Target, a PAS domain S-box protein from a Gammaproteobacteria bacterium: MNYSQEFENISDLIHNASVGIHFVNSDGIIIYANSTELEMLGYTEGEYIGHHTSEFQLEDHILCDMMTRLGQQETLKNYPAKVKAKQGVKYVLFNSTAYFKDEKFVHTRCFAADIYKPVYDAFVSHSEYFK

Starting binder, a 114-residue nanobody: DVQLQESGGGLVQAGGSLRLSCAASGSIDSIFMIGWWRQAPGKEREFVARIFKGGSTKLADSVKGRFTISIDSAENTLALQMNRLKPEDTAVYYCFAHYFGDYWGQGTQVTVSS

Predicted complex (target, then binder):
Amino acid sequence: MNYSQEFENISDLIHNASVGIHFVNSDGIIIYANSTELEMLGYTEGEYIGHHTSEFQLEDHILCDMMTRLGQQETLKNYPAKVKAKQGVKYVLFNSTAYFKDEKFVHTRCFAADIYKPVYDAFVSHSEYFK
Amino acid sequence: DVQLQESGGGLVQAGGSLRLSCAASGSIDSIFMIGWWRQAPGKEREFVARIFKGGSTKLADSVKGRFTISIDSAENTLALQMNRLKPEDTAVYYCFAHYFGDYWGQGTQVTVSS
Repeated sequence: MNYSQEFENISDLIHNASVGIHFVNSDGIIIYANSTELEMLGYTEGEYIGHHTSEFQLEDHILCDMMTRLGQQETLKNYPAKVKAKQGVKYVLFNSTAYFKDEKFVHTRCFAADIYKPVYDAFVSHSEYFK
Repeated sequence: DVQLQESGGGLVQAGGSLRLSCAASGSIDSIFMIGWWRQAPGKEREFVARIFKGGSTKLADSVKGRFTISIDSAENTLALQMNRLKPEDTAVYYCFAHYFGDYWGQGTQVTVSS
């Protein structure tokens, strides 16, 4: 029995996931965000999609480090970051991969979990990304 | 590795203009972030301007409206056009790139006389 045909459409699965999901293309533009990401950050689609991801990251060097690692096909696992939500700073853990086609970077697959500041601080303290 | 070489620094009177260039050893269009930082005597190095891949720019508040940052893809250079220069703009200006790590140029001196 082939069970791969027994679950919902993948785009619906991603859109309805309980964690935030967004994709960033090679120019740094957010090309997709699911409903959970938009609700978590307080943005409308028009305020978020089509905008450069640097508008929502507080720390340029963190954004650069993440995008560099993803461009090298590294998986980001529990990468702690600060993001600019509409009503203030939010703390997130990113779990991200990159989609490549014909050996060219196409876009990120970024999963964002909203976390409390003390959890963020703990991940920063123990992070292998911030030696 | 990315090698960065600045040029265009010098002495200029207050109110004058200078254009700094930064030549990159690899394709500048492949660098995720490139920009300018400066360091005045006795001060910490401070942000001036940067461009992300895709064209998103940011300038420090102290230089907004006077400085313009741009990339010339054909010449493979980053430029900083500095207008209405003030004595407080006197500093060593460093080209900075983020591309598989942090890379700095050697710096170019800009001196603005009153």

The site comprises target helix residues S54, D60, L63, C64, M67, T68 and Q72 and loop residues S26, D27 and H52. The nanobody initially meets it through CDR1 (F32, M33), CDR2 (R50, F52, K53, S56) and CDR3 (H98, F100). Numbering is sequential along each chain, not by an antibody scheme, and residues below belong to the binder unless marked as the target's. All structures and binding effects here are computed, not measured.

## Step 1

Do F52→N and S56→T compromise predicted binding relative to the starting design?

Result: No, they improve it, and both are kept. N52 gives up the ring's packing against target D60, L63 and C64, but still touches target H52 and hydrogen-bonds to target S54. T56 bonds to target E55. The binder shifts, bringing F32 against target G28 and H52. Neither substitution can be credited alone.

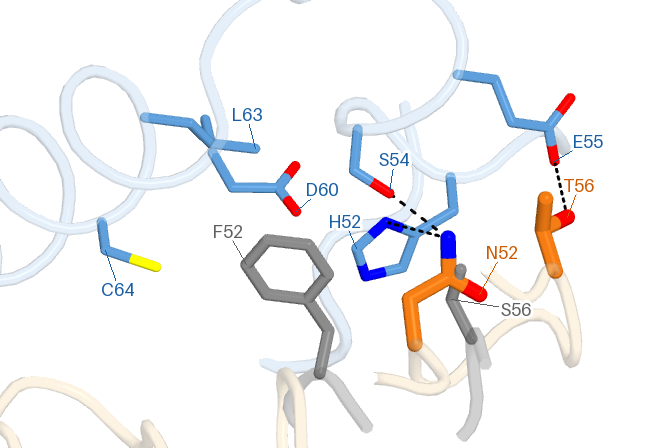
F52→N and S56→T near target H52, S54 and E55, with old side chains gray, new ones orange and target residues blue. Only one of the repeated predictions is pictured each time, with dashes for its possible hydrogen bonds; some don't hold up in repeat predictions, and the text doesn't count them.

## Step 2

True or false: the F32→L variant is predicted to outperform the best design so far.

Result: False, it falls far short. In this pose F32 rests against target G28, H52, T53, L63 and M67. With leucine, no reliable binding arrangement emerges, suggesting that the shifted pose depends on the broad ring.

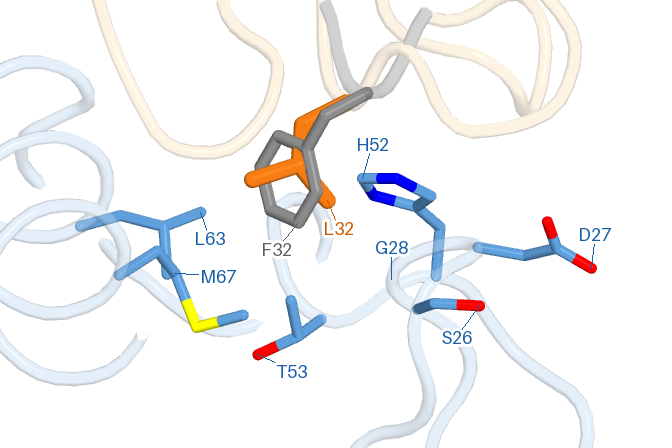
F32→L near target G28, H52, L63 and M67.

## Step 3

Explain whether F100→N gains or loses predicted affinity compared with the best design so far.

Result: It loses affinity. F100 packs against target S26, M67, G71 and F105, whereas asparagine only grazes target T68 and Q72. Losing that largely nonpolar contact probably hurts, and the backbone hydrogen bonds of F32 and G101 to the target also disappear.

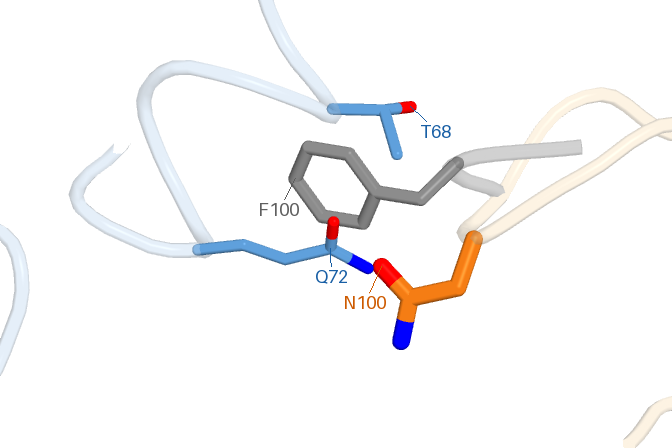
F100→N near target T68 and Q72, with the old binder laid onto the new pose.

## Step 4

Say what N52→F, T56→S and F100→N together do to the modelled interaction.

Result: They tighten it greatly, and all are kept. The pose shifts again: F52 spreads across target H52, S54, D60, L63 and C64, while S56, H98 and the K53 backbone hydrogen-bond to target S54, T68 and H52, respectively. This is simply the starting design plus F100→N, so the value of N100 appears to depend on the pose that CDR2 sets.

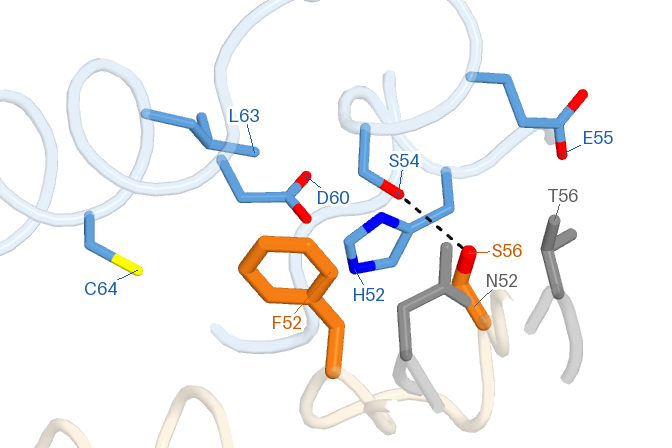
N52→F and T56→S near target H52, S54, D60, L63 and C64.

## Step 5

Do M33→H, R50→H and F52→I compromise predicted binding?

Result: Yes, severely. The binder can no longer be placed with confidence. M33 and F52 normally cover target D60 and C64, and R50 forms a salt bridge with that aspartate, which a shorter, mostly neutral histidine is unlikely to replace. The blame cannot be divided among the three.

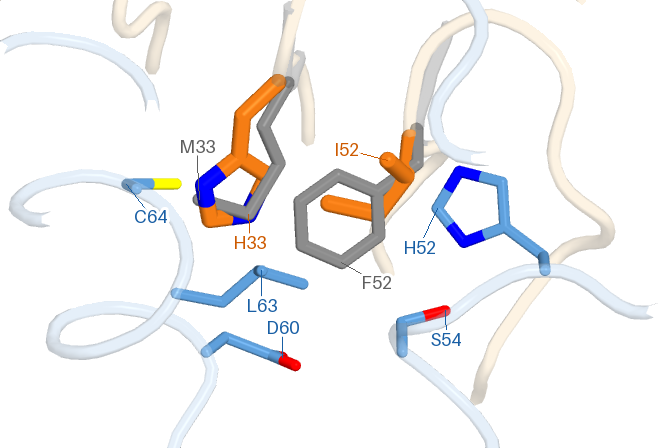
F52→I and M33→H near target D60, L63 and C64, with the variant laid onto the earlier pose.

## Step 6

True or false: K58→R with N100→F is expected to bind better than the best design so far.

Result: False, it does far worse. Where K58 hardly reaches target D60, R58 forms a salt bridge and also bonds to the backbone of target S54. F100 presses against target T68 and Q72. These added contacts do not explain the loss, though an aromatic ring may suit those polar neighbors poorly.

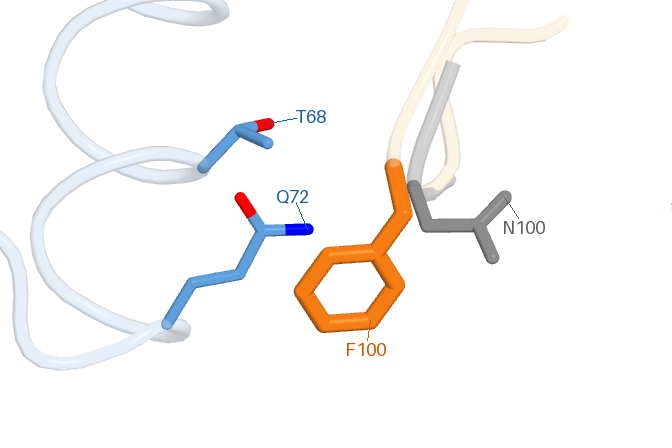
N100→F near target T68 and Q72.

## Step 7

Explain whether the variant with M33→Y, R50→S and Y99→N gains or loses computed affinity.

Result: It loses affinity. Y33 retains methionine's contacts and adds a hydrogen bond to target D60, but S50 forfeits the salt bridge there, and N99 loses a faint touch on target T68. K58 now pairs with target D60, perhaps an inadequate substitute for R50.

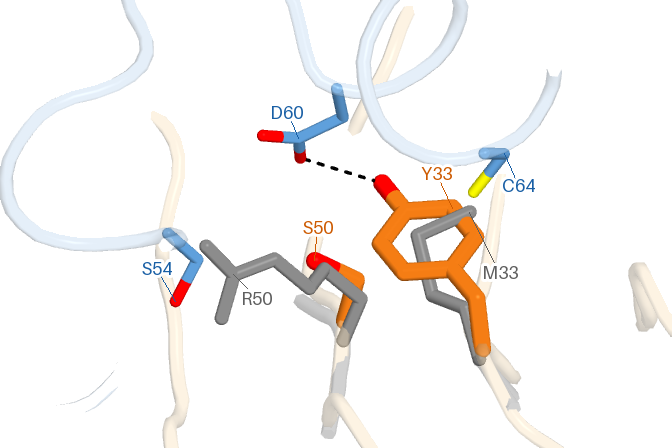
M33→Y and R50→S near target S54, D60 and C64.

## Step 8

Say what N100→L does to the predicted interaction.

Result: It loosens it greatly. Leucine lies against target T68 and Q72, which asparagine only brushes. The two side chains are similar in size, so the likely problem is a hydrophobic group covering polar ones without offering hydrogen bonds.

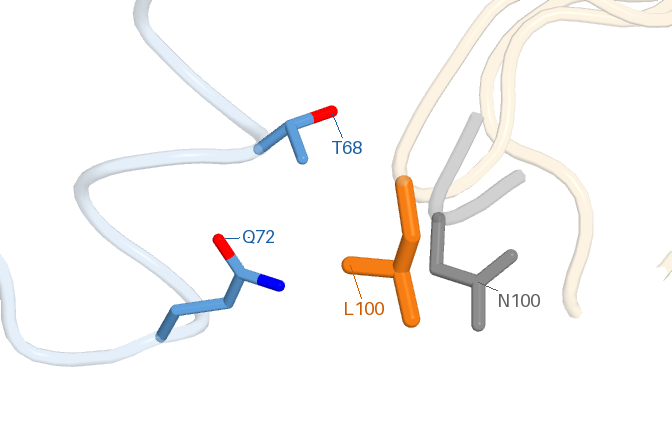
N100→L near target T68 and Q72.

## Step 9

Do S56→T and Y99→L compromise modelled binding relative to the best design so far?

Result: Yes, they do. T56 preserves serine's contacts with target H52 and S54, and L99 gains a backbone hydrogen bond to target T68, which Y99 scarcely reaches. The contacts offer no clear reason for the decline.

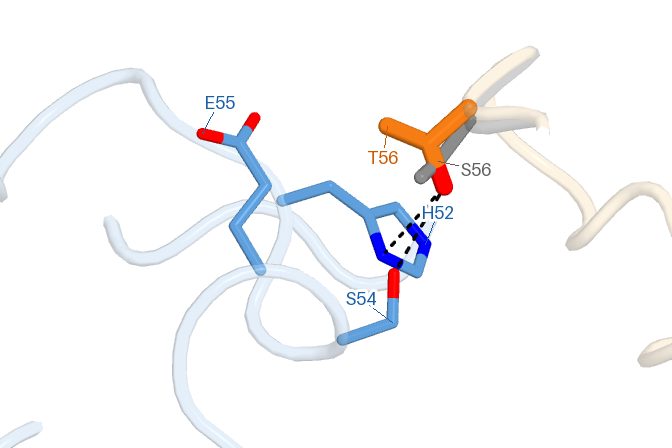
S56→T near target H52, S54 and E55.

## Step 10

True or false: S56→T alone is predicted to outperform the best design so far.

Result: False, it underperforms. Serine sits against target H52 and hydrogen-bonds to target S54, whereas threonine here only skims target S54 and E55. Its extra methyl group may make the hydroxyl harder to position.

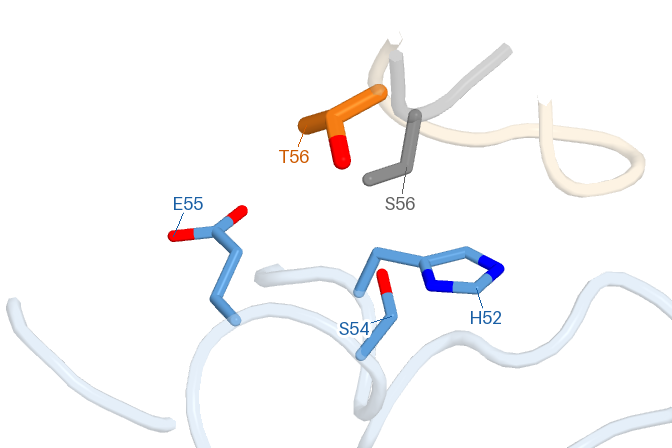
S56→T beside target H52, S54 and E55.

## Step 11

Explain whether S56→H gains or loses predicted affinity.

Result: It loses affinity. Histidine keeps serine's contacts and reaches target E55, but F32 leaves target L63 and K53 loses its backbone bond to target H52. The bulkier residue seems to fit at its neighbors' expense.

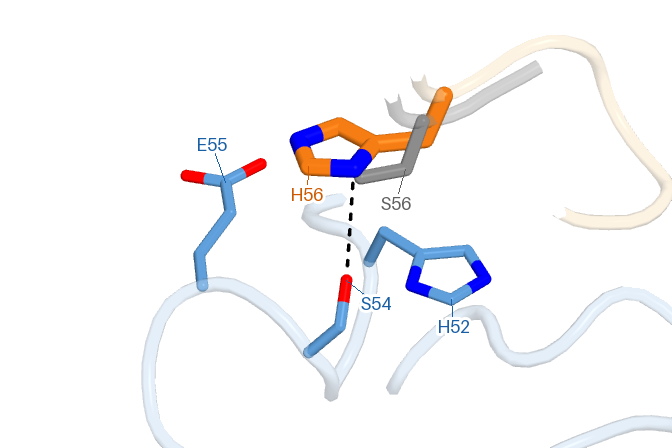
S56→H near target H52, S54 and E55.

## Step 12

Say what F32→Y, F52→T and S56→Y do to the computed interaction.

Result: They loosen it greatly, leaving no dependable pose. The substitutions alter F32's patch on target L63, C64 and M67, remove the central F52 ring and enlarge the small residue beside target S54. Any of these could contribute.

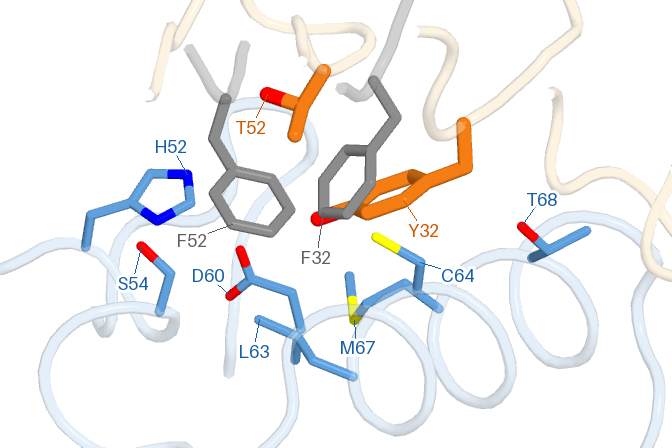
F32→Y and F52→T near target H52, L63, C64 and M67.

## Step 13

Do F32→Y, Y99→W and N100→D compromise predicted binding?

Result: Yes, they weaken it. Y32 holds target C64 and M67 but loses target L63. W99 adds a backbone bond to target T68, and D100 retains only a glancing contact with target Q72. The new hydroxyl or charge may be costly, but neither is tested alone.

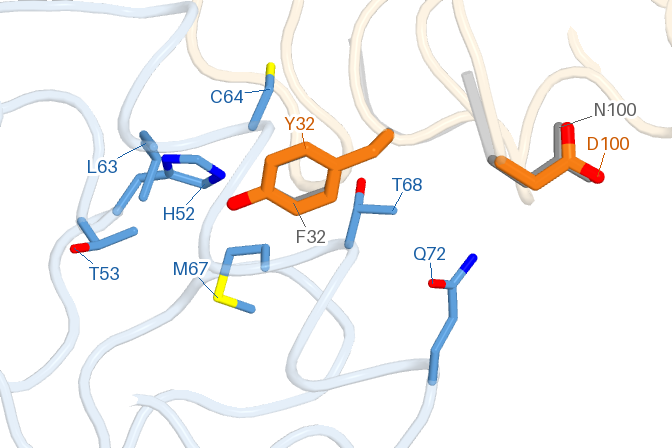
F32→Y and N100→D near target L63, C64, M67, T68 and Q72.

## Step 14

True or false: F52→T alone is expected to outperform the best design so far.

Result: False, it underperforms badly. Threonine touches only target H52, abandoning target S54, D60, L63 and C64, and S56 loses its grip too. New contacts, including a salt bridge from K53 to target D27, apparently cannot replace the ring's broad coverage.

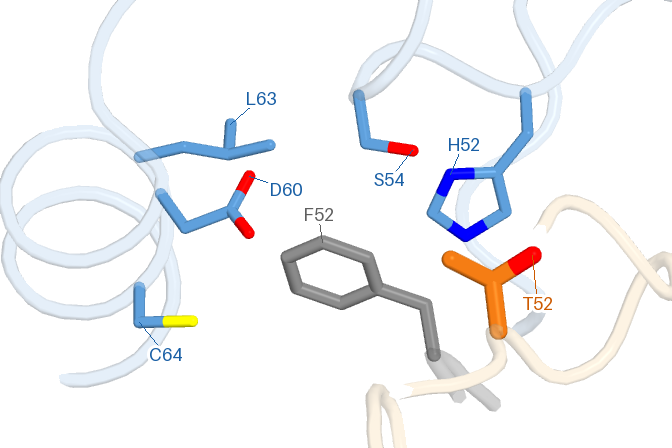
F52→T near target H52, S54, D60, L63 and C64.

## Step 15

Explain whether F32→L, made on the best design so far, gains or loses predicted affinity.

Result: It gains a great deal and is kept. Leucine stays on target C64 and M67 while releasing target L63. R50 adds packing against target D60, and H98 loses a bond to the backbone of target C64. These changes do not fully explain the gain. The contrast with step 2 suggests that a compact hydrophobe suits this pose, whereas the shifted one needs the ring.

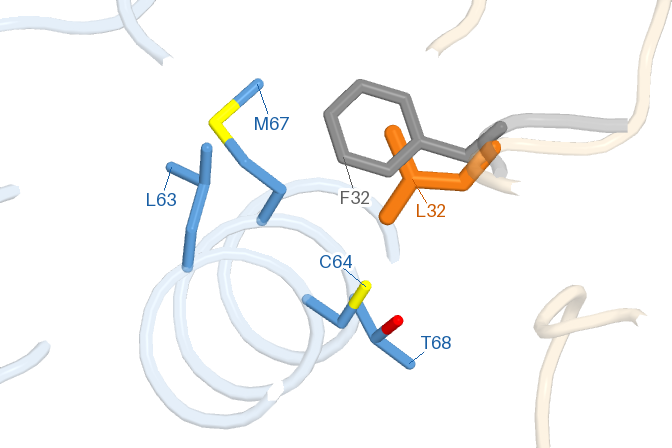
F32→L near target L63, C64, M67 and T68.

## Step 16

Say what D29→S, M33→I and N100→I do to the modelled interaction.

Result: They loosen it greatly, and the binder's placement becomes uncertain. D29 has no lasting target contact, but branched isoleucine may fit target D60 and C64 less well than flexible M33. I100 would also put a hydrophobe near target T68 and Q72, echoing step 8. No single cause is isolated.

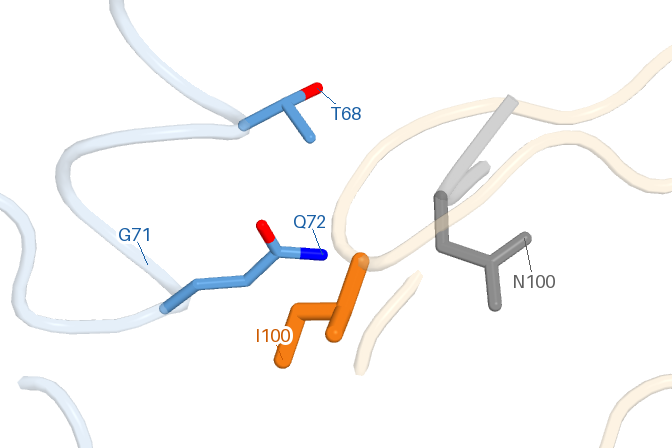
N100→I near target T68, G71 and Q72.

## Step 17

Does K53→E compromise predicted binding?

Result: Yes, drastically, and no trustworthy pose remains. K53 bonds to target H52 through its backbone, which glutamate could also do. Charge is therefore the likelier cause, since glutamate may repel nearby target D27.

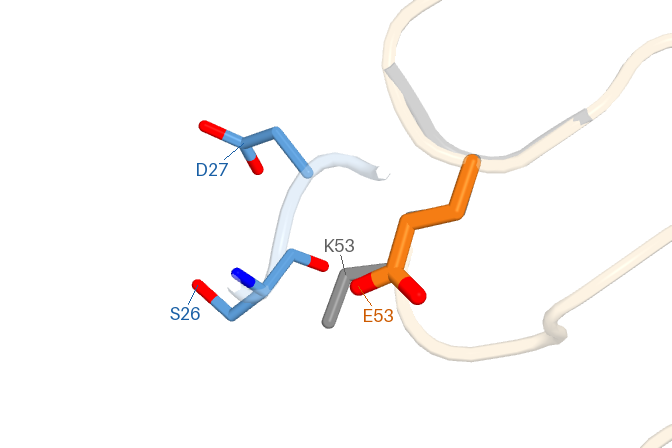
K53→E near target S26 and D27.

## Step 18

True or false: S56→V is predicted to outperform the best design so far.

Result: False, it underperforms. Valine still touches target H52 but has no hydroxyl to bond with target S54, which plausibly accounts for the loss.

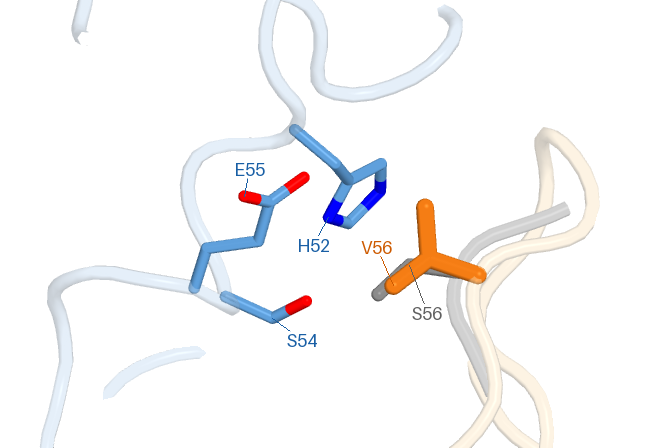
S56→V near target H52, S54 and E55.

## What the predictions favor

The best design overall carries F32→L and F100→N and is predicted to bind far better than the start: DVQLQESGGGLVQAGGSLRLSCAASGSIDSILMIGWWRQAPGKEREFVARIFKGGSTKLADSVKGRFTISIDSAENTLALQMNRLKPEDTAVYYCFAHYNGDYWGQGTQVTVSS

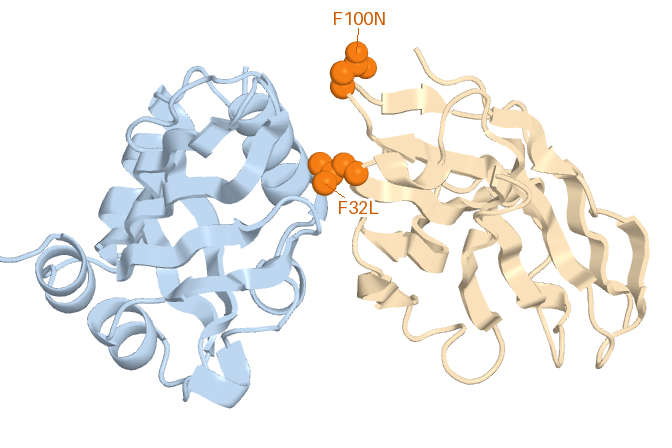
The final complex, with the target pale blue, the binder pale orange and side chains that differ from the start as orange spheres.

The predictions favor a hydrophobic center over target L63, C64 and M67, built from an aromatic F52, a compact L32 and M33. Around it, R50 pairs with target D60, H98 hydrogen-bonds to target T68, and a small, unbranched S56 bonds to target S54. Position 53 favors lysine over an acid, and position 100 does best with a neutral, polar asparagine making little contact. The case for M33 and R50 rests on combined substitutions, and that for H98 on contacts alone.

These preferences can reverse when the binder shifts. In the final pose, the predictions argue against shrinking F52, enlarging S56, making position 53 negative, or placing a hydrophobe at position 100 against target T68 and Q72.